# Reading a minibinder's interface with a DUF7674 protein

Target, a DUF7674 domain-containing protein from the Acinetobacter calcoaceticus/baumannii complex: MTNTEEFFERVLREIPELRNFYQDELNYWAPEKPPLTLFMSNFARELLTLNIDNELLIKILNLIELAISSSNDNLSNAVATGFLETLYFNFPKESKESFHSILGEKARDHIDRLASFYG

Starting minibinder, 82 residues: MKKSELKKIAEKIAEEILEEMKDNKKELLKELREVMLKGNPSSDSPLGKIINKYLNGIFDEKEKDMIIAYTIDYLFQKIFKQ

Predicted starting complex, target first:
Amino acid sequence: MTNTEEFFERVLREIPELRNFYQDELNYWAPEKPPLTLFMSNFARELLTLNIDNELLIKILNLIELAISSSNDNLSNAVATGFLETLYFNFPKESKESFHSILGEKARDHIDRLASFYG
Amino acid sequence: MKKSELKKIAEKIAEEILEEMKDNKKELLKELREVMLKGNPSSDSPLGKIINKYLNGIFDEKEKDMIIAYTIDYLFQKIFKQ
């Protein structure tokens, strides 16, 4: 995974229902690019409005792990701080432990360091 | 107003926030993440008070939203690049 546009497109391929939201965000900020970290965060919040099953969630978590593992700091930072953090902390409380258990290694390390920070 | 101009205003606001909260960076980061989780800064928070000082009624609501979004994004980039 090489850039943030690829991350968005791969998630949209798995969850086409997010396409209208994605395009609306691009249109709102045009001709400028949306502020990347907030775009990632809003994308995660929109994903949480959908009823996605566990199999699909695991596919999205694999994309997150690929993005966080990237040497492209713009991609890895935006996905970690914008998309992943928003997804985790807004995830339904009763399912948060189960969600934490299926995180990839780098994603879990990020969340665990952050949880220690908040106390 | 052009978005590029709103972006420059936001960078100015972000630099003032960084200077005023230079001794409170953990608290600033906590407030920034709270904004990300909720989508808006609290008007009662230190972060919200500084931003609102610059949003004095000469901007429409869309422009205010864009300035806030650009300010938050700039702050995250500066904090995580250090």
């Amino acid at each position: 995974m090489t850039n943030t546009e690829e991350f968005f497109e791969r998630v949209l391929r798995e969850i086409p229902e997010l396409r209208n939201f994605y395009q609306d965000e691009l249109n709102y900020w045009a001709p400028e690019k949306p502020p990347l970290t907030l775009f990632m965060s809003n994308f995660a919040r929109e994903l949480l409005t959908l009823n996605i099953d566990n199999e699909l969630l695991i596919k999205i978590l694999n994309l997150i792990e690929l993005a966080i593992s990237s040497s492209n700091d713009n991609l890895s930072n935006a996905v970690a701080t914008g998309f992943l953090e928003t997804l985790y902390f807004n995830f339904p409380k009763e399912s948060k432990e189960s969600f934490h258990s299926i995180l990839g290694e780098k994603a879990r390390d990020h969340i665990d360091r952050l949880a220690s920070f908040y106390g | 107003m052009k978005k590029s101009e709103l972006k420059k205003i936001a960078e100015k606001i972000a630099e003032e926030i960084l200077e005023e909260m230079k001794d409170n960076k953990k608290e600033l980061l906590k407030e920034l993440r709270e904004v990300m989780l909720k989508g808006n800064p609290s008007s009662d928070s230190p972060l919200g008070k500084i931003i609102n000082k610059y949003l004095n009624g000469i901007f429409d609501e869309k422009e205010k939203d864009m300035i806030i979004a650009y300010t938050i994004d700039y702050l995250f980039q500066k904090i995580f690049k250090q």

On the target, the site runs from Tyr28 and Trp29 through a loop carrying Glu32 and Pro35, into a helix bearing Thr37, Leu38, Ser41 and Arg45. Further helical surface includes Asn77, Thr81, Phe89, Asn90 and Tyr118.

All structures and effects on binding here are a model's presumably reasonable guesses, not measurements. Each candidate is made from the template, the best design so far, and compared with it.

## The target's loop and the surface around Phe89

Q: The mutation Asp73Phe replaces a residue in binder helix 4 that rests against target Pro35 and hydrogen-bonds to Thr37, including its backbone. Does this candidate retain, exceed or fall short of the template's predicted binding?

A: It falls short, and the model cannot place it reliably on the target. A phenyl ring cannot supply aspartate's hydrogen bonds and is probably too bulky here.

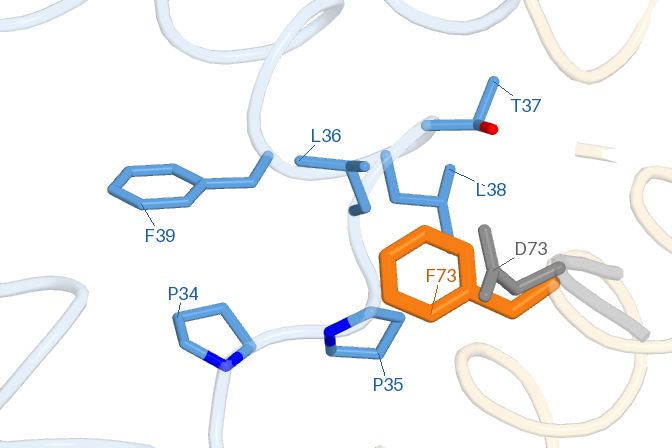
Asp73Phe is overlaid on the template's pose, with the old side chain gray, the new one orange and target residues, including Pro35, Thr37 and Leu38, blue. Throughout, dashed lines are the polar contacts of just the one model drawn; a bond that most other predictions lack is treated as absent in the text.

Q: Leu37Val shortens a side chain in binder helix 2 that leans on target Phe89. Could you help me check whether this candidate is predicted to bind better than the template?

A: No, they are on par. Valine still meets Phe89, and its backbone hydrogen-bonds to target Asn90. A somewhat smaller hydrophobic group apparently suffices.

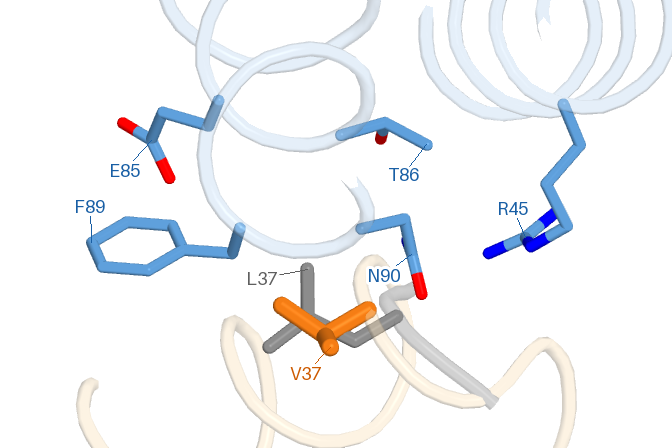
Leu37Val is shown with target Arg45, Phe89 and Asn90.

Q: Lys3Leu alters binder helix 1, where lysine lies against target Trp29, Ala30 and Glu32 and hydrogen-bonds to the Ala30 backbone. Might this candidate bind more poorly?

A: Yes, poorer binding is expected. Leucine keeps only the Glu32 contact, although binder Lys62 gains a hydrogen bond to the target's Tyr28 backbone. Lysine's reach and amino group probably suit this loop's carbonyls and acidic side chain.

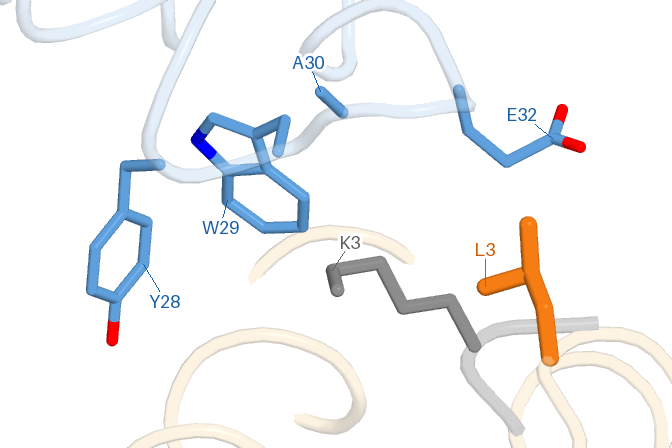
Lys3Leu is shown with target Tyr28, Trp29, Ala30 and Glu32.

Q: Leu37Gln puts a polar residue in place of the binder leucine that meets target Phe89. I need predicted binding at least as good as the template's. Does this candidate clear that bar?

A: Yes, it roughly matches the template, without replacing it. Like valine, glutamine touches Phe89 and hydrogen-bonds through its backbone to target Asn90. Reaching the ring may matter more than being wholly nonpolar.

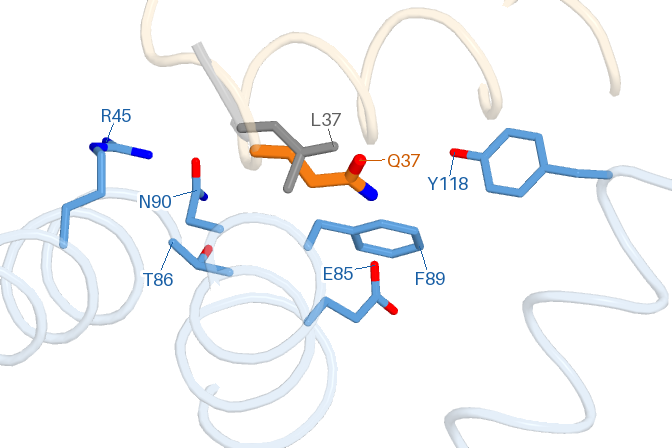
Leu37Gln is shown with target Arg45, Phe89, Asn90 and Tyr118.

Q: Lys38Arg changes a residue in binder helix 2 with no consistent target partner. Does predicted binding hold, rise or fall?

A: It holds, and the template stays. Arginine grazes target Arg45, which also gains a hydrogen bond to the binder's Leu37 backbone. Binder Lys3 loses target Glu32, and binder Asp73 loses a hydrogen bond to target Thr37. These shifts may offset one another.

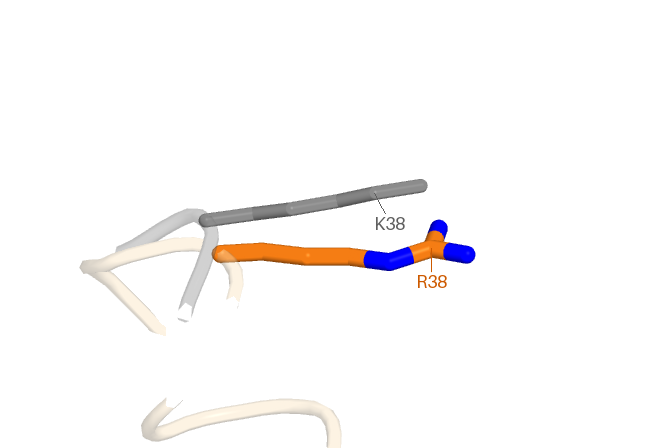
Lys38Arg is shown with no target residue near enough to draw.

## From Trp29 and Leu38 across to Tyr118

Q: Ala69Ile enlarges a residue in binder helix 4 that touches target Trp29. Could you check for me whether this is predicted to be a better binder than the template?

A: Yes, it is, and it becomes the template. Isoleucine reaches target Pro35 and Leu38 as well as Trp29, probably filling hydrophobic space that alanine leaves empty. Binder Asp73 settles against target Thr37 and Leu38, trading a hydrogen bond to Thr37 for one to the Leu38 backbone, while binder Met36 loses touch with both.

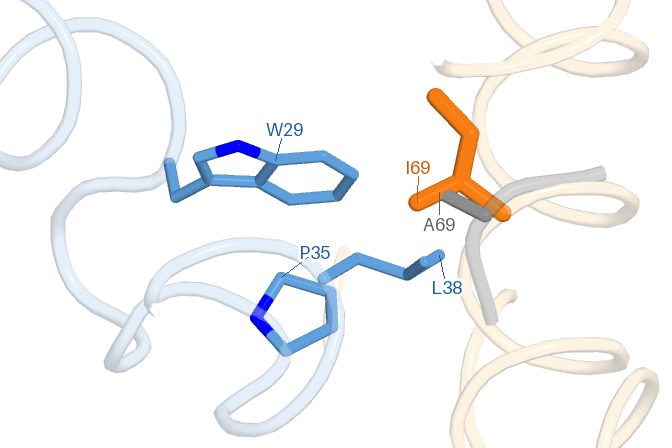
Ala69Ile is shown with target Trp29, Pro35 and Leu38.

Q: Phe76Trp enlarges a ring in binder helix 4 that sits against target Thr37 and Leu38. Might this candidate be expected to bind more poorly?

A: No; predicted binding is similar, and the template keeps phenylalanine. Tryptophan retains Thr37 but loses Leu38, so its extra bulk seems to bring no benefit.

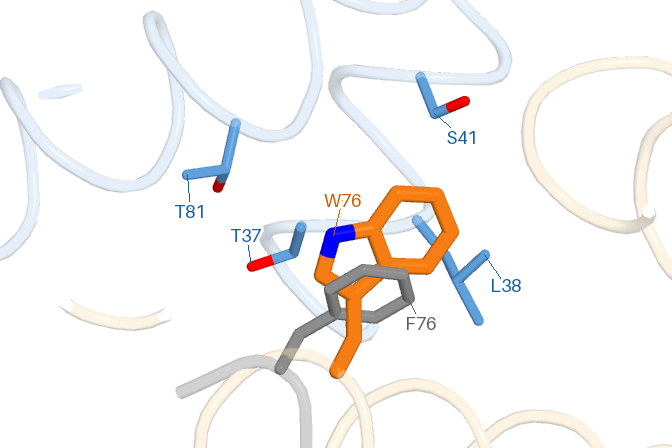
Phe76Trp is shown with target Thr37, Leu38, Ser41 and Thr81.

Q: Lys30Gln removes a charge from binder helix 2, at a position with no lasting target contact in this template. Is the candidate expected to bind at least as well?

A: Yes, it is predicted to surpass the template, and Gln30 is carried forward with Ile69. Glutamine has no lasting partner either. Binder Lys3 gains contact with target Ala30, but the contacts do not clearly explain the improvement.

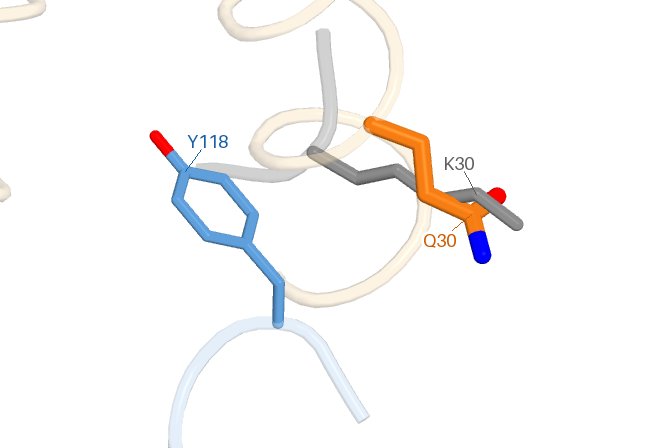
Lys30Gln is shown with target Tyr118.

## The helical face around Arg45, Thr81 and Phe89

Q: Met36Ala trims a residue in binder helix 2 that touches target Ser41 and Thr81 while its backbone hydrogen-bonds to Arg45 and Asn90. Does the candidate retain, exceed or fall short of the template's predicted binding?

A: It falls far short, and no dependable bound arrangement emerges. Methionine's long, flexible side chain probably fills space between the target helices that a methyl group cannot.

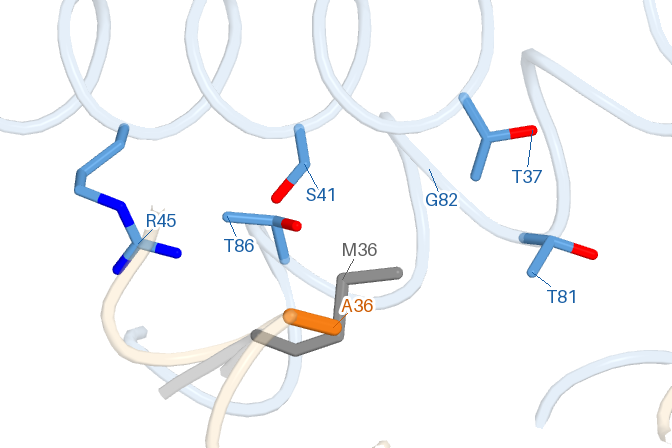
Met36Ala is shown with target Ser41, Arg45, Thr81 and Gly82.

Q: Arg33Glu and Ile79Tyr come together. Binder Arg33 lies against target Phe89 and Tyr118, while binder Ile79 just brushes target Phe117. Can you tell me whether this candidate is predicted to outdo the template?

A: No, it is predicted to be a much poorer binder. Glu33 keeps both aromatic partners, and Tyr79 finds no regular partner. Binder Met36 gains target Glu85, but binder Lys3, Val35 and Phe80 lose their respective links to target Ala30, Arg45 and Phe117. Glu33 might be repelled by Glu85, which forms a salt bridge with Arg33 in the starting design, though neither mutation is tested alone.

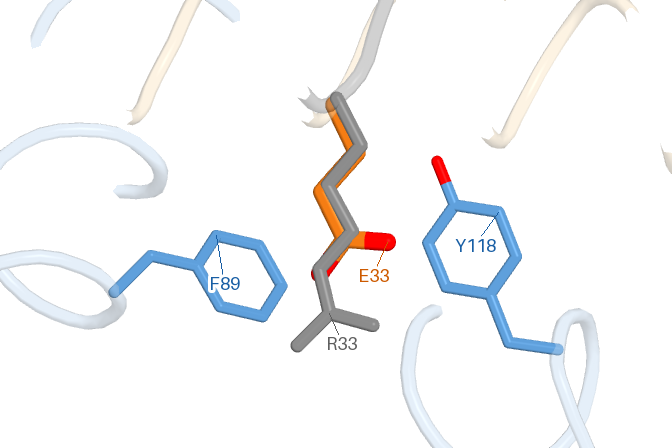
Arg33Glu is shown with target Phe89 and Tyr118.

Q: Leu29Asn is paired with Phe80Tyr. Binder Leu29 touches target Phe117, and binder Phe80 touches target Thr81, Phe117 and Tyr118. Might this candidate bind more poorly?

A: Yes, much poorer binding is expected. Asn29 meets Phe117 and Tyr118, while Tyr80 keeps Thr81 and Phe117 and hydrogen-bonds to target Glu85 and Tyr118. Binder Ile69 also picks up target Pro35 and Leu38. These gains do not explain the result. Burying polar groups may cost more than the new bonds repay, but the two mutations cannot be judged separately.

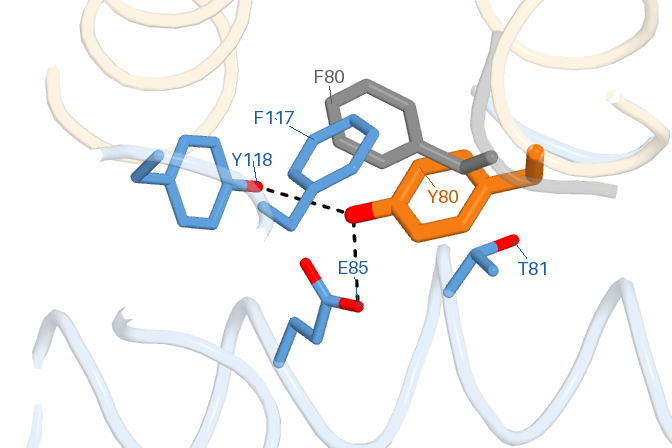
Phe80Tyr is shown with target Thr81, Glu85, Phe117 and Tyr118.

Q: Leu37Ala leaves a methyl group where the binder's leucine meets target Phe89. I need to at least match the template's predicted binding. Does this candidate manage it?

A: No, it falls short. Alanine loses Phe89 and only skims target Arg45 and Asn90, and binder Lys3 loses contact with target Ala30. Valine and glutamine both reach Phe89 and hold level on the starting template, suggesting that alanine is too short.

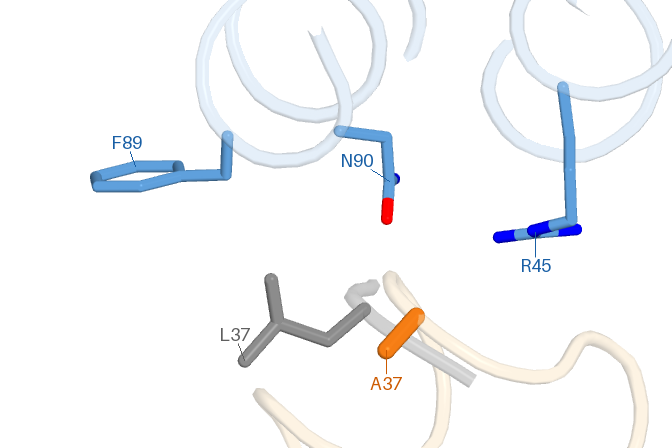
Leu37Ala is shown with target Arg45, Phe89 and Asn90.

## Beside Tyr28 and Asn77

Q: Lys62Arg keeps the charge of a residue in binder helix 4 that lies along target Tyr28. Does predicted binding stay level with, exceed or fall short of the template's?

A: It falls far short. Arginine hydrogen-bonds to the Tyr28 backbone but no longer lies against that residue, and binder Lys3 loses contact with target Ala30. Lysine's fit against the tyrosine may matter more than charge alone.

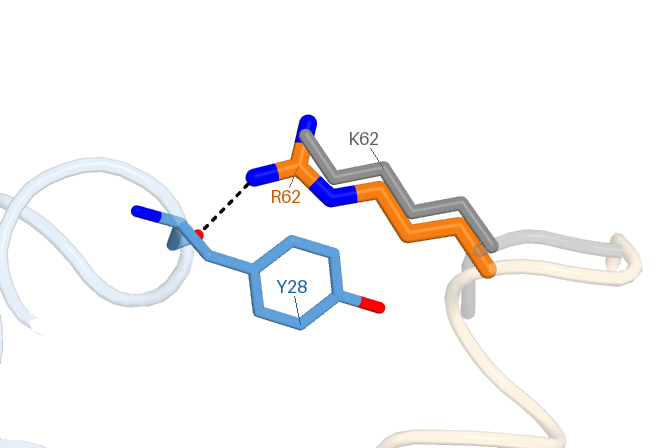
Lys62Arg is shown with target Tyr28.

Q: Lys81Gly removes a side chain in the binder's terminal loop that touches target Asn77. Would you check whether this version is predicted to bind better than the template?

A: No, it comes out poorer. Glycine makes only glancing contact with Asn77, although binder Ile69 picks up target Pro35 and Leu38. The lost side chain or glycine's added flexibility could be responsible.

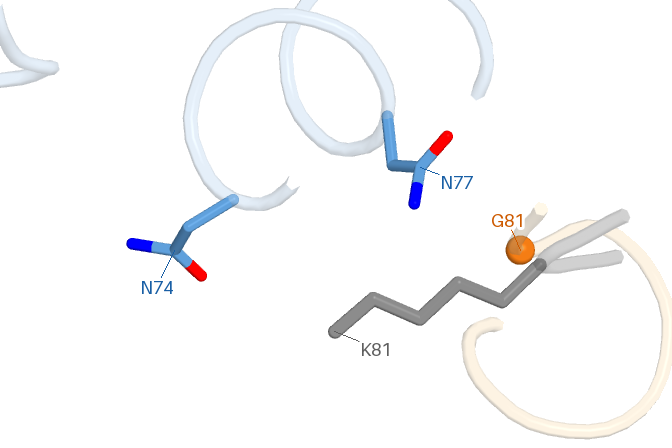
Lys81Gly is shown with target Asn74 and Asn77.

## Around Pro35, Leu38 and beyond

Q: Tyr70Trp and Phe76Leu both alter binder helix 4. Tyr70 rests on target Trp29 and Pro35, and Phe76 on target Thr37 and Leu38. Might this candidate bind more poorly?

A: No; it is expected to bind better, and both mutations enter the template. Trp70 keeps its partners and adds target Glu32, while Leu76 retains Thr37 and Leu38. Binder Ile69 gains target Pro35, and binder Lys3 exchanges Glu32 for a hydrogen bond to the target's Tyr28 backbone. Binder Val35 and Phe80 lose their links to target Arg45 and Phe117, respectively. The broader indole may cover the loop better, but either mutation could account for the gain.

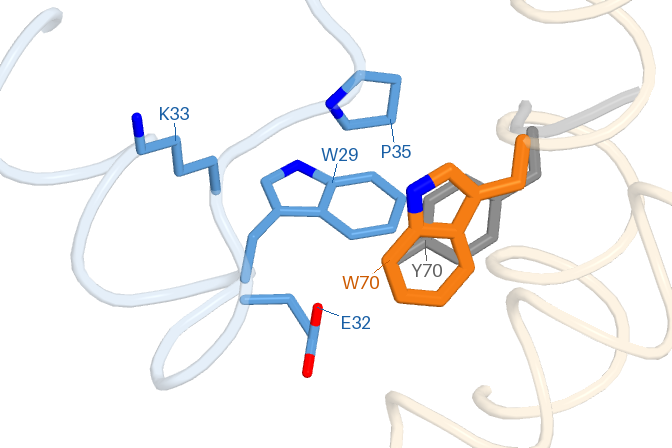
Tyr70Trp is shown with target Trp29, Glu32, Lys33 and Pro35.

Q: Met36Ala is now made in this template, where the binder's methionine touches target Thr81 and its backbone hydrogen-bonds to Arg45. With the template's predicted binding as the bar, does the candidate clear it?

A: No, it falls short. Alanine's backbone hydrogen-bonds to target Ser41 and Arg45, but the Thr81 contact disappears. Losses in both templates suggest that backbone bonds cannot substitute for methionine's bulk.

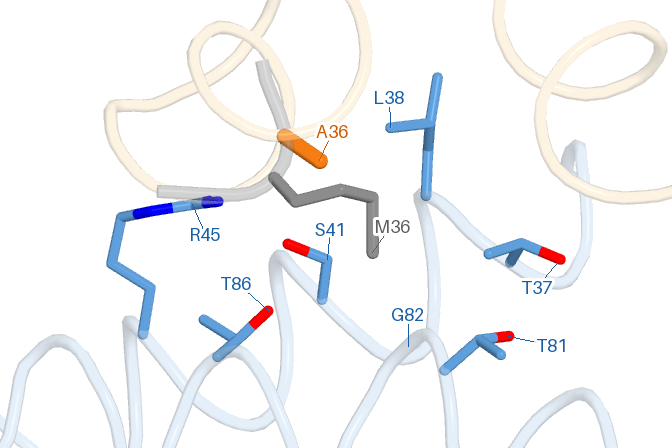
Met36Ala is shown with target Thr37, Leu38, Ser41, Arg45 and Thr81.

Q: Asn52Asp adds a negative charge in binder helix 3, where asparagine has no persistent target contact. Does the candidate retain, exceed or fall short of the template's predicted binding?

A: It retains it, and the template is unchanged. Aspartate also finds no persistent partner, so the position probably lies outside the interface.

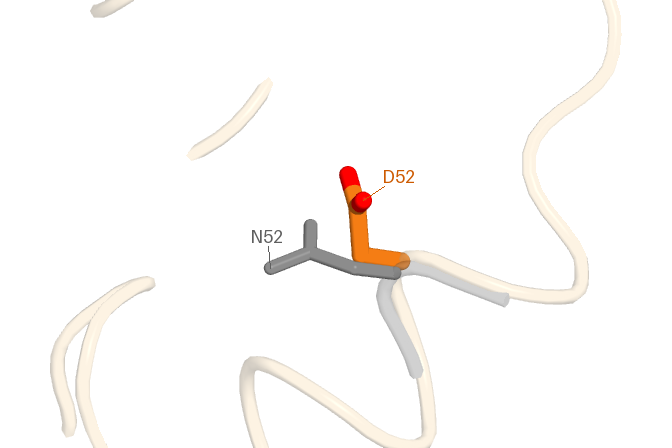
Asn52Asp is shown with no target residue within drawing range.

Q: Lys7Tyr accompanies Ile72Ala. Binder Lys7 lightly brushes target Glu32, and binder Ile72 nestles against target Leu38. Could you help me decide whether this candidate is predicted to beat the template?

A: No, its predicted binding is far poorer, and its placement on the target is uncertain. Losing hydrophobic contact with Leu38 is a plausible cause, but the new tyrosine may also contribute.

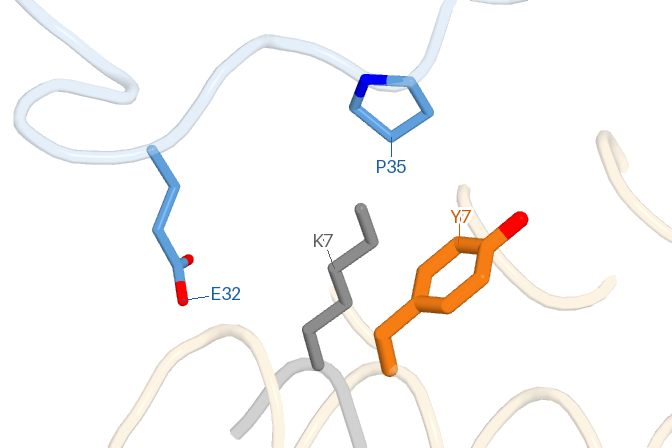
Lys7Tyr is shown with target Glu32 and Pro35.

## The whole interface

The best design carries Lys30Gln, Ala69Ile, Tyr70Trp and Phe76Leu. It is predicted to bind far better than the starting design, and its interface is modelled with confidence.

Its sequence: MKKSELKKIAEKIAEEILEEMKDNKKELLQELREVMLKGNPSSDSPLGKIINKYLNGIFDEKEKDMIIIWTIDYLLQKIFKQ

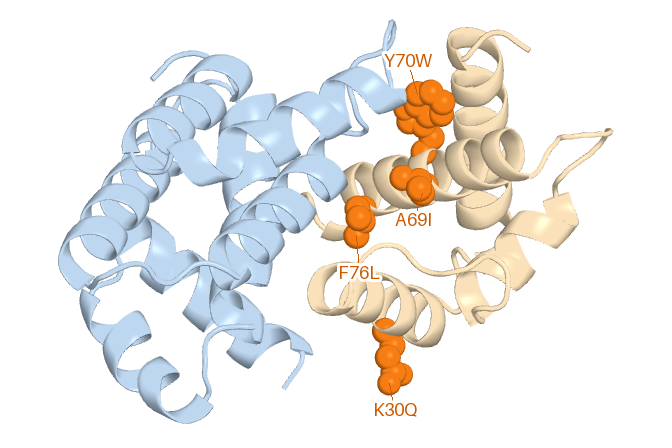
The final complex shows the target in pale blue and the binder in pale orange, with side chains that differ from the start as orange spheres.

The predictions favor hydrophobic coverage of target Trp29, Pro35 and Leu38, supplied by binder Met66, Ile69, Trp70, Ile72 and Leu76. Isoleucine over alanine at position 69 is the clearest lesson in fit. Alongside this patch, they favor polar groups that meet the target backbone: binder Asp73 at target Leu36 through Leu38, and binder Lys3 at target Tyr28 and Ala30.

Elsewhere on the binder, they favor methionine at 36 against target Thr81, a side chain at 37 long enough to reach target Phe89, and lysines at 62 and 81 against target Tyr28 and Asn77. Glutamine is preferred to lysine at 30 for unclear reasons, while positions 38 and 52 tolerate the swaps tried.

They argue against phenylalanine at 73, leucine at 3, arginine at 62, alanine at 36 or 37, and glycine at 81. On the less direct evidence of paired mutations, they also favor keeping binder Leu29, Arg33, Ile72 and Phe80. Throughout, extra hydrogen bonds appear to be a poor exchange for side chains that fit the target's surface.